Scientist: The target is a DUF2789 domain-containing protein, or one domain of it: MFEQQPTLQLLFQQLGLAAEAEAMEEFVTTHQLAQNVYLADAPFWSASQREFLQHRCDQDDEWAIIVDELNELLHTDAQYPLS

The starting design is a 94-residue minibinder: SNRMRREIRRMFDFLKRGIFAPRIARFHIIKLAEFARQGYVEEVLEGADRVIEMWERKIERMREAGEPEEIIRRAEELLRELEELRRVVEEKLR

Structure prediction before any mutation:
Amino acid sequence: MFEQQPTLQLLFQQLGLAAEAEAMEEFVTTHQLAQNVYLADAPFWSASQREFLQHRCDQDDEWAIIVDELNELLHTDAQYPLS
Amino acid sequence: SNRMRREIRRMFDFLKRGIFAPRIARFHIIKLAEFARQGYVEEVLEGADRVIEMWERKIERMREAGEPEEIIRRAEELLRELEELRRVVEEKLR
């Protein structure tokens, strides 16, 4: 099995989400989280998606970096509210 | 570290296709500025120069091909953001 470099697009694919650039943009825009809601605790994940995210967060590898980036992306409205 | 250098390259690689994902592209530009502040100045300047040149050439081809004005405008906005990243990193962090 060839090892793939972790990317945001690959993370979307492994979560079973549409992974084209526009699809990722729409997902991020429409799934913003309140400041106190961590990514893996978000209500919209299936049980298998949540388990996958928790597992990758627990690894000390480049996947943890990508999961953290998605978490940050889903908090940009909370961090930078536009009036 | 080699992980951070790979992450920087990955972010610039995304920006080569980022006109359809402006929120994600802006996030990557913010993170690249943070990497420069952490000492990866040369890596960020080098990556910015490559992607700026790529977008300058691509915008010219898009104009010649008659691409929709909205798409060209998105590309010009991304190019402007990349140029600002480069300017700030070179002037304030180098």

Where do they meet?

Colleague: The binder's first two helices and their connecting loop lie against a mostly helical site. There the target presents nonpolar Leu8, Met24, Val28 and Leu73, along with acidic Glu22, Glu25, Glu62, Glu69, Glu72 and Asp77. All structures and changes in binding here are computed, not measured.

Scientist: With the starting design as the parent, what happens when the binder has tyrosine in place of Arg6, lysine in place of Ala21 and valine in place of Phe27?

Colleague: Predicted affinity decreases sharply. In the parent, Arg6 forms a salt bridge with target Glu62, the loop's Ala21 rests against target Ala21 and Glu25, and Phe27 covers target Glu69, Glu72 and Leu73. The variant has no reliable placement. A lost charge pair, a crowded loop or reduced packing could each contribute.

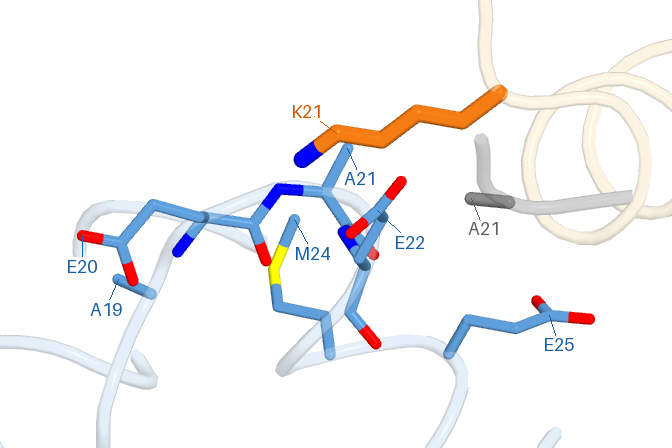
Lysine in place of binder Ala21, overlaid on the parent's pose, with the old side chain gray, the new one orange and target residues, including Ala21 and Glu25, blue. The close-ups each come from a single predicted structure, whose polar contacts are dashed; the text follows the consensus of the predictions, so the two can differ.

Scientist: What about tyrosine in place of Arg3, leucine in place of Arg17 and methionine in place of Ala21?

Colleague: That is predicted to weaken binding. In helix 1, Arg3 hydrogen-bonds to the backbone of target Asp60 and lies against target Asp61 and Glu62, whereas tyrosine only grazes Glu62. Leucine loses Arg17's faint contacts, and methionine keeps alanine's partners. Binder Phe14 and Arg23 gain contacts with target Leu8 and Thr29, respectively, evidently without compensating. No single edit can be blamed.

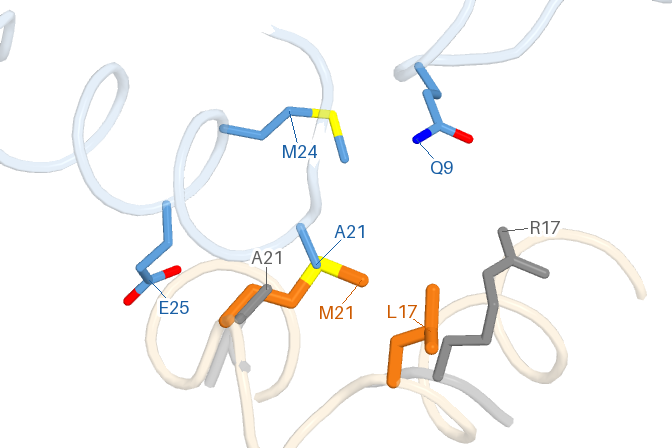
Methionine in place of binder Ala21 and leucine in place of Arg17, with target Gln9, Ala21, Met24 and Glu25.

Scientist: And asparagine in place of Arg3, with tyrosine in place of both Ile24 and Lys31?

Colleague: The modelled interface deteriorates badly. In helix 2, Ile24 nestles among target Leu8, Met24, Val28 and Leu73, and Lys31 pairs with target Glu72. Tyrosine may be too bulky for the first spot and lacks the charge for the second, but the variant's own contacts are uncertain.

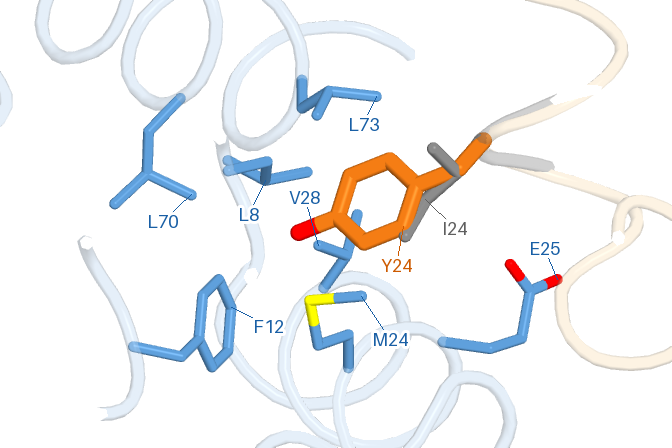
Tyrosine in place of binder Ile24, overlaid on the parent's pose, with target Leu8, Met24, Val28 and Leu73.

Scientist: What does methionine in place of Lys31 do alone?

Colleague: It brings a large predicted loss, with no dependable binding arrangement. Methionine is long and flexible like lysine, but neutral, so the salt bridge to target Glu72 is probably what is missed.

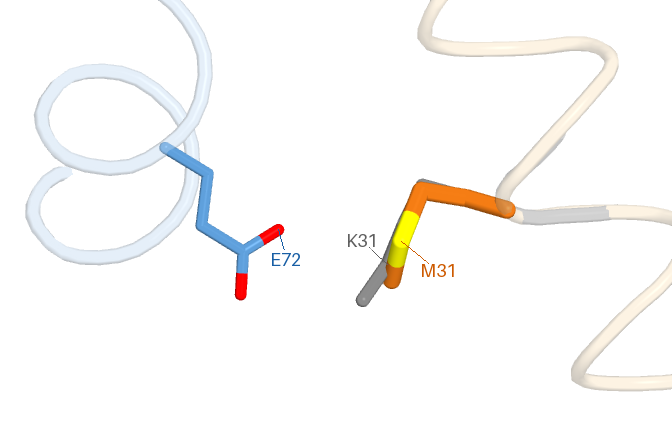
Methionine in place of binder Lys31, overlaid on the parent's pose, with target Glu72.

Scientist: Suppose we have threonine in place of Arg6, isoleucine in place of Phe20 and tyrosine in place of Ile24.

Colleague: Binding is predicted to weaken greatly, and the binder's position becomes uncertain. The edits remove the charge facing target Glu62 and the loop's aromatic ring against target Glu22, while putting a large ring at the nonpolar patch. Both trials with tyrosine at 24 fare poorly, though neither isolates it.

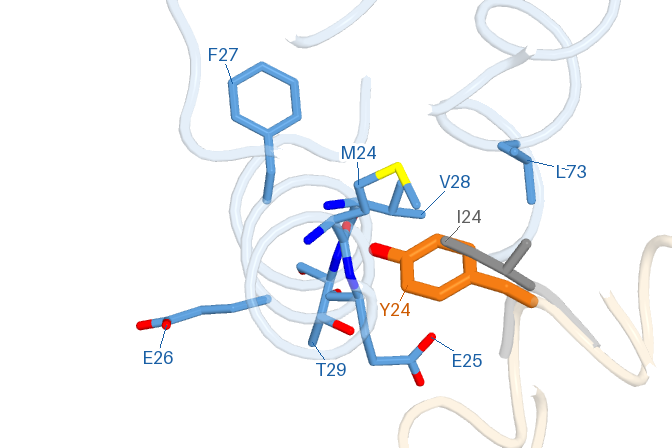
Tyrosine in place of binder Ile24, overlaid on the parent's pose, with target Met24, Glu25, Val28 and Leu73.

Scientist: How about valine in place of Arg10, tryptophan in place of Phe14 and threonine in place of Ile24?

Colleague: The predicted loss is large. From helix 1, Arg10 lies along target Thr7 and Ile66 and pairs with target Glu69, while Phe14 touches target Met24. Valine lacks arginine's reach and charge, tryptophan needs more room, and threonine brings a hydroxyl into nonpolar surroundings. Without a trustworthy model of the complex, all three remain possible causes.

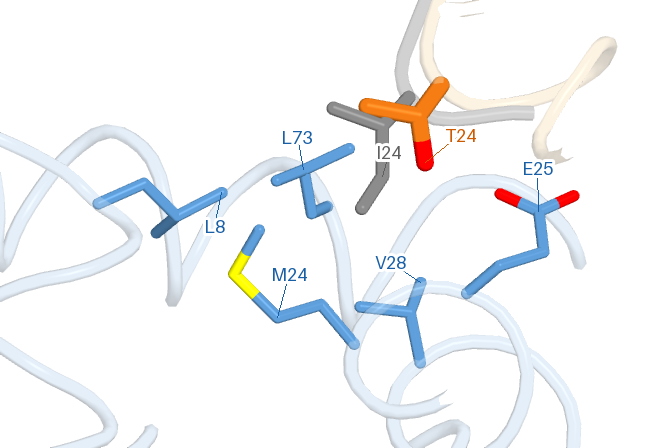
Threonine in place of binder Ile24, overlaid on the parent's pose, with target Leu8, Met24, Val28 and Leu73.

Scientist: And tyrosine in place of Lys31 by itself?

Colleague: Predicted affinity decreases steeply, and no clear placement emerges. Neither an aromatic side chain nor methionine substitutes for lysine, which supports the inference that target Glu72 needs a positive partner.

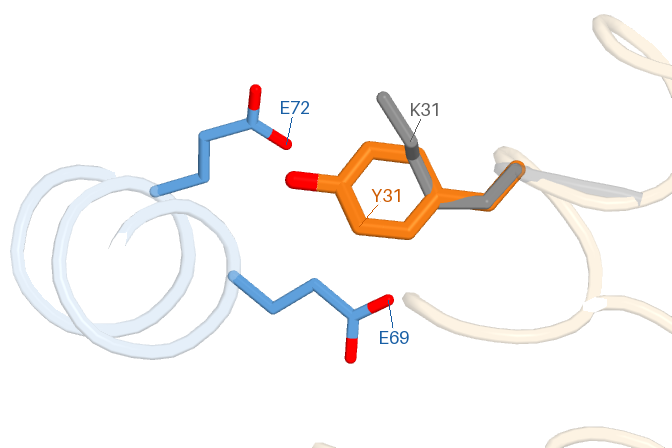
Tyrosine in place of binder Lys31, overlaid on the parent's pose, with target Glu69 and Glu72.

Scientist: What comes of valine in place of Ile24?

Colleague: The modelled interface deteriorates severely. Valine is also nonpolar and branched, just one carbon smaller, yet the binder no longer docks convincingly. Isoleucine's extra reach may be needed to fill the space among target Leu8, Met24, Val28 and Leu73. A requirement for a close fit would also agree with the threonine and tyrosine trials.

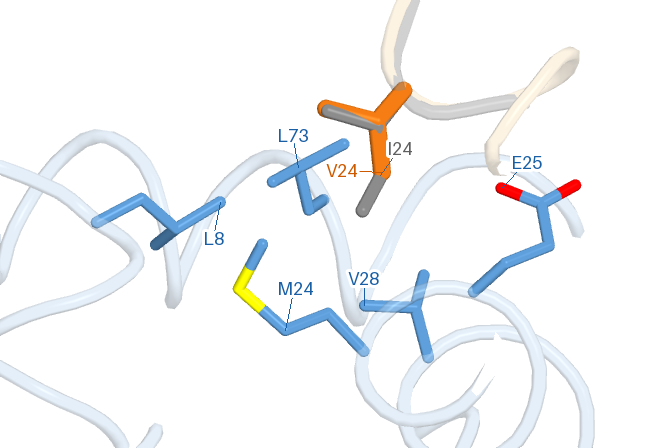
Valine in place of binder Ile24, overlaid on the parent's pose, with target Leu8, Met24, Val28 and Leu73.

Scientist: How does threonine in place of Arg17 fare?

Colleague: It is predicted to strengthen binding, and this variant becomes the parent. Arg17, late in helix 1, only brushes target Gln9 and Ala21, and threonine makes no lasting contact. The contacts don't explain the gain.

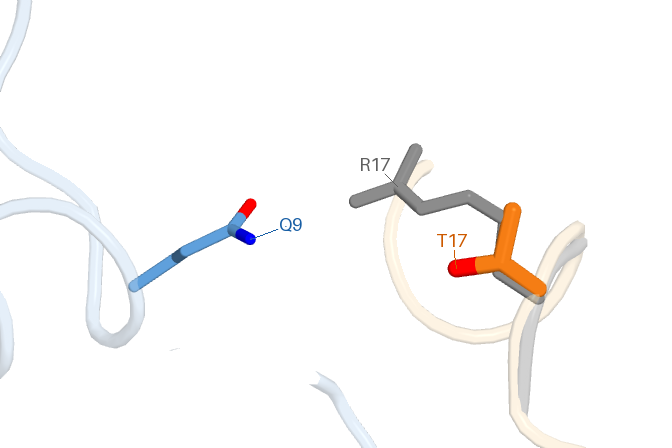
Threonine in place of binder Arg17, with target Gln9.

Scientist: On that parent, what about threonine in place of Arg10, histidine in place of Ala21 and arginine in place of Phe27?

Colleague: Together they give a large predicted loss. In this parent, Arg10 touches target Thr7, binder Ala21 meets target Ala21 and Glu25, and Phe27 lies on target Glu72 and Leu73. Arginine might suit the acids yet cover the leucine poorly, and histidine might crowd the loop. The variant's placement is too doubtful to tell.

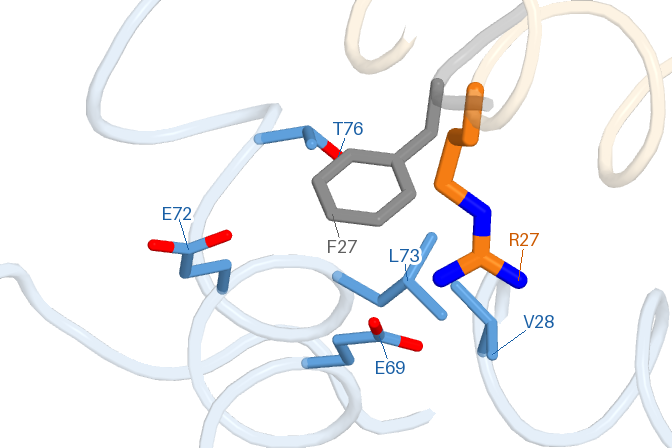
Arginine in place of binder Phe27, overlaid on the parent's pose, with target Glu69, Glu72 and Leu73.

Scientist: And asparagine in place of Arg23?

Colleague: Predicted affinity decreases greatly. At the start of helix 2, Arg23 hydrogen-bonds through its backbone to target Glu25. It also hydrogen-bonds to target Gln32 and Thr76 and forms a salt bridge with target Asp77. Short, neutral asparagine may give up those farther contacts without supplying a replacement, though there is no reliable structure to check.

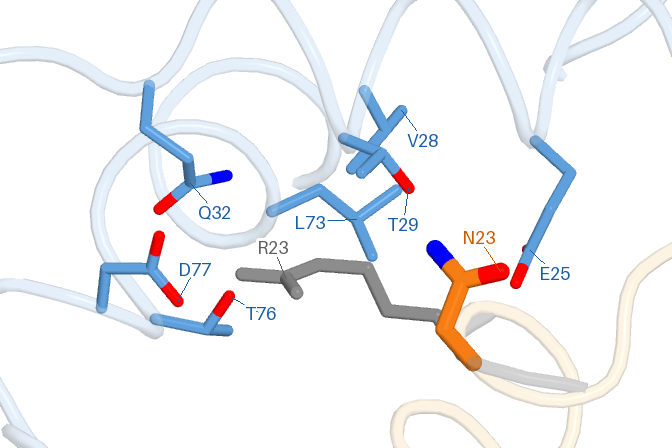
Asparagine in place of binder Arg23, overlaid on the parent's pose, with target Glu25, Gln32, Thr76 and Asp77.

Scientist: What does tyrosine in place of His28 do?

Colleague: The modelled interface improves, so Tyr28 joins Thr17 in the parent. Histidine at this helix 2 position has no consistent target contact, while tyrosine both rests against target Glu69 and hydrogen-bonds to it. Its longer, hydroxyl-tipped side chain probably spans a gap that histidine cannot.

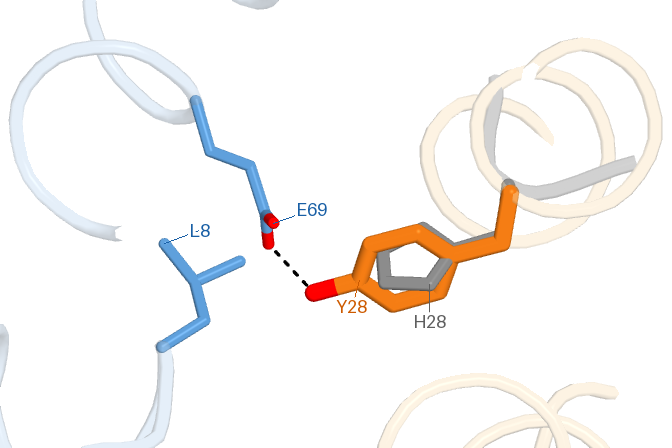
Tyrosine in place of binder His28, with target Leu8 and Glu69.

Scientist: Now take glutamine in place of Ala21, serine in place of Lys31 and leucine in place of Ile59.

Colleague: They are predicted to weaken binding severely, leaving the complex ill defined. Serine cannot keep the salt bridge to target Glu72, consistent with the other Lys31 edits. Glutamine may also crowd target Ala21 and Glu25. Ile59, in helix 3, has no regular target contact, but an effect on the binder's fold cannot be excluded.

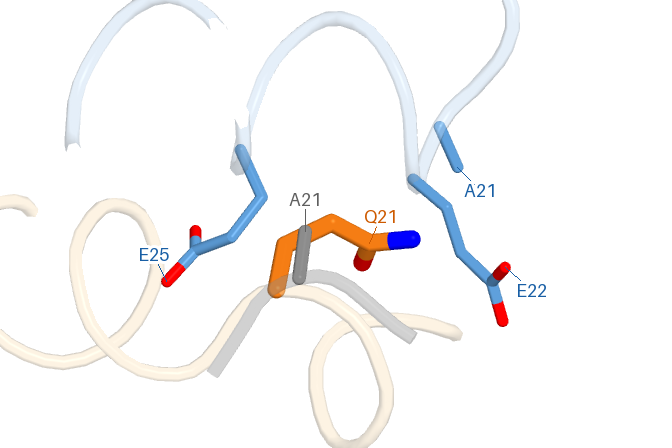
Glutamine in place of binder Ala21, with target Ala21, Glu22 and Glu25.

Scientist: What about proline in place of Arg3, alanine in place of Gly18 and threonine in place of Ile71?

Colleague: Predicted affinity increases, and all three edits pass into the parent. Proline gives up Arg3's contact, here with target Ile65. In the loop, Ala18 lightly touches target Ala21, where glycine had no stable contact, and position 71 in helix 4 stays out of the interface. Binder Phe14 also gains packing against target Ala21 and Met24. Alanine might stiffen the loop and help seat that ring, but the credit belongs to the set.

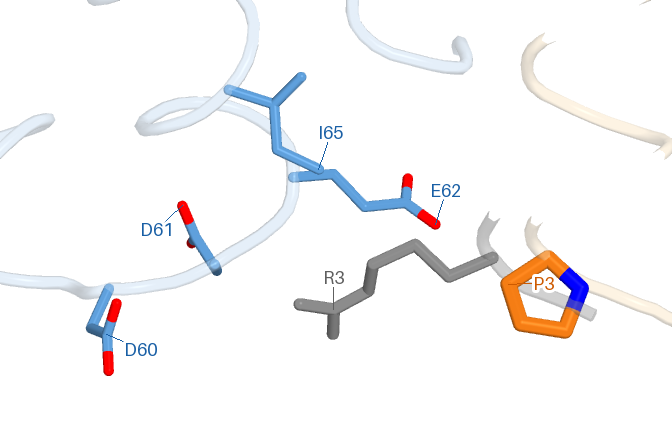
Proline in place of binder Arg3, with target Asp60, Asp61, Glu62 and Ile65.

Scientist: And glycine in place of Ala21, glutamine in place of Arg23 and asparagine in place of Phe27?

Colleague: A large predicted loss follows, with no credible docking. Glycine removes the methyl group next to target Ala21 and Glu25, glutamine lacks the charge for target Asp77, and asparagine offers little surface to target Glu69, Glu72 and Leu73. Their effects cannot be separated.

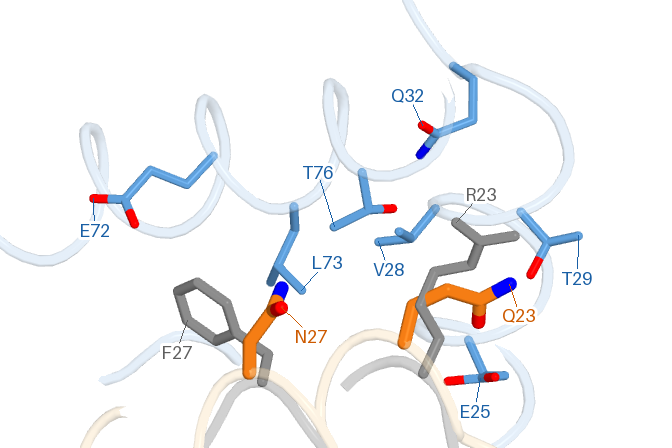
Glutamine in place of binder Arg23 and asparagine in place of Phe27, overlaid on the parent's pose, with target Glu25, Glu72, Leu73 and Thr76.

Scientist: What happens with threonine in place of Arg23?

Colleague: Predicted affinity is essentially unchanged, and the parent keeps arginine. Threonine loses the contacts with target Val28, Thr76 and Asp77, but retains the backbone hydrogen bond to target Glu25 and adds a hydrogen bond to that same residue. This may compensate in a way asparagine does not, so positive charge appears dispensable here.

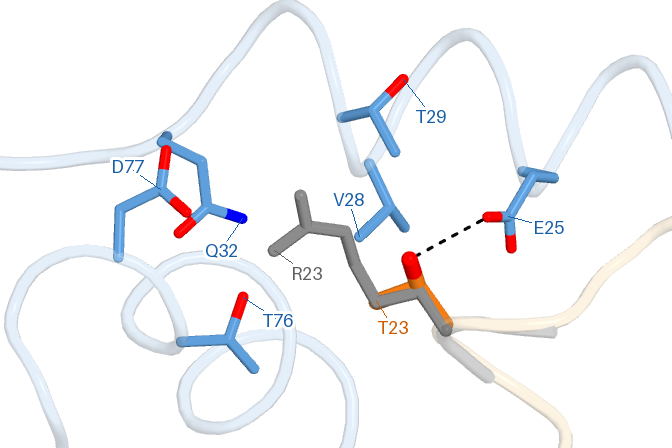
Threonine in place of binder Arg23, with target Glu25, Val28, Thr76 and Asp77.

Scientist: Which design ranks highest overall?

Colleague: The one carrying Pro3, Thr17, Ala18, Tyr28 and Thr71, with a large predicted gain over the start: SNPMRREIRRMFDFLKTAIFAPRIARFYIIKLAEFARQGYVEEVLEGADRVIEMWERKIERMREAGEPEETIRRAEELLRELEELRRVVEEKLR

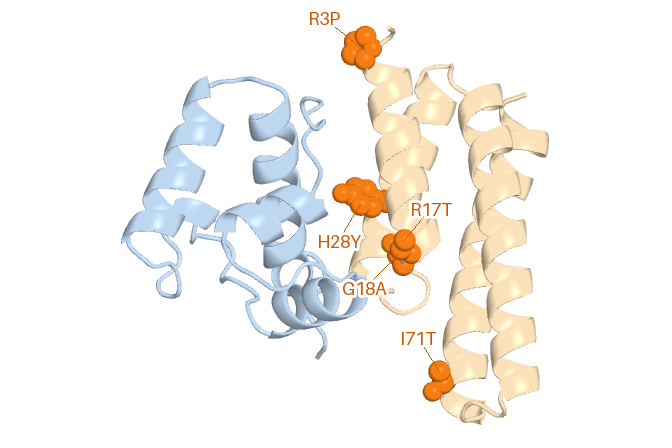
The whole final complex, with the target pale blue, the binder pale orange and side chains that differ from the start as orange spheres.

Scientist: So what does this target want from a binder?

Colleague: The predictions favor a closely fitted nonpolar center with partners for the surrounding acids. Single edits give the clearest support to isoleucine at 24 for the target's Leu8, Met24, Val28 and Leu73 patch, lysine at 31 for target Glu72, and tyrosine at 28 for target Glu69. Position 23 accepts either arginine reaching target Thr76 and Asp77 or threonine bonding to target Glu25. Threonine is preferred to arginine at 17, for unclear reasons.

Combined edits suggest, less firmly, keeping the binder's small Ala21, its aromatic Phe14, Phe20 and Phe27, and its Arg6 and Arg10 opposite target Glu62 and Glu69. The predictions argue against a neutral residue at 31, asparagine at 23, and a smaller side chain at 24, where a bulkier or more polar one is probably also best avoided.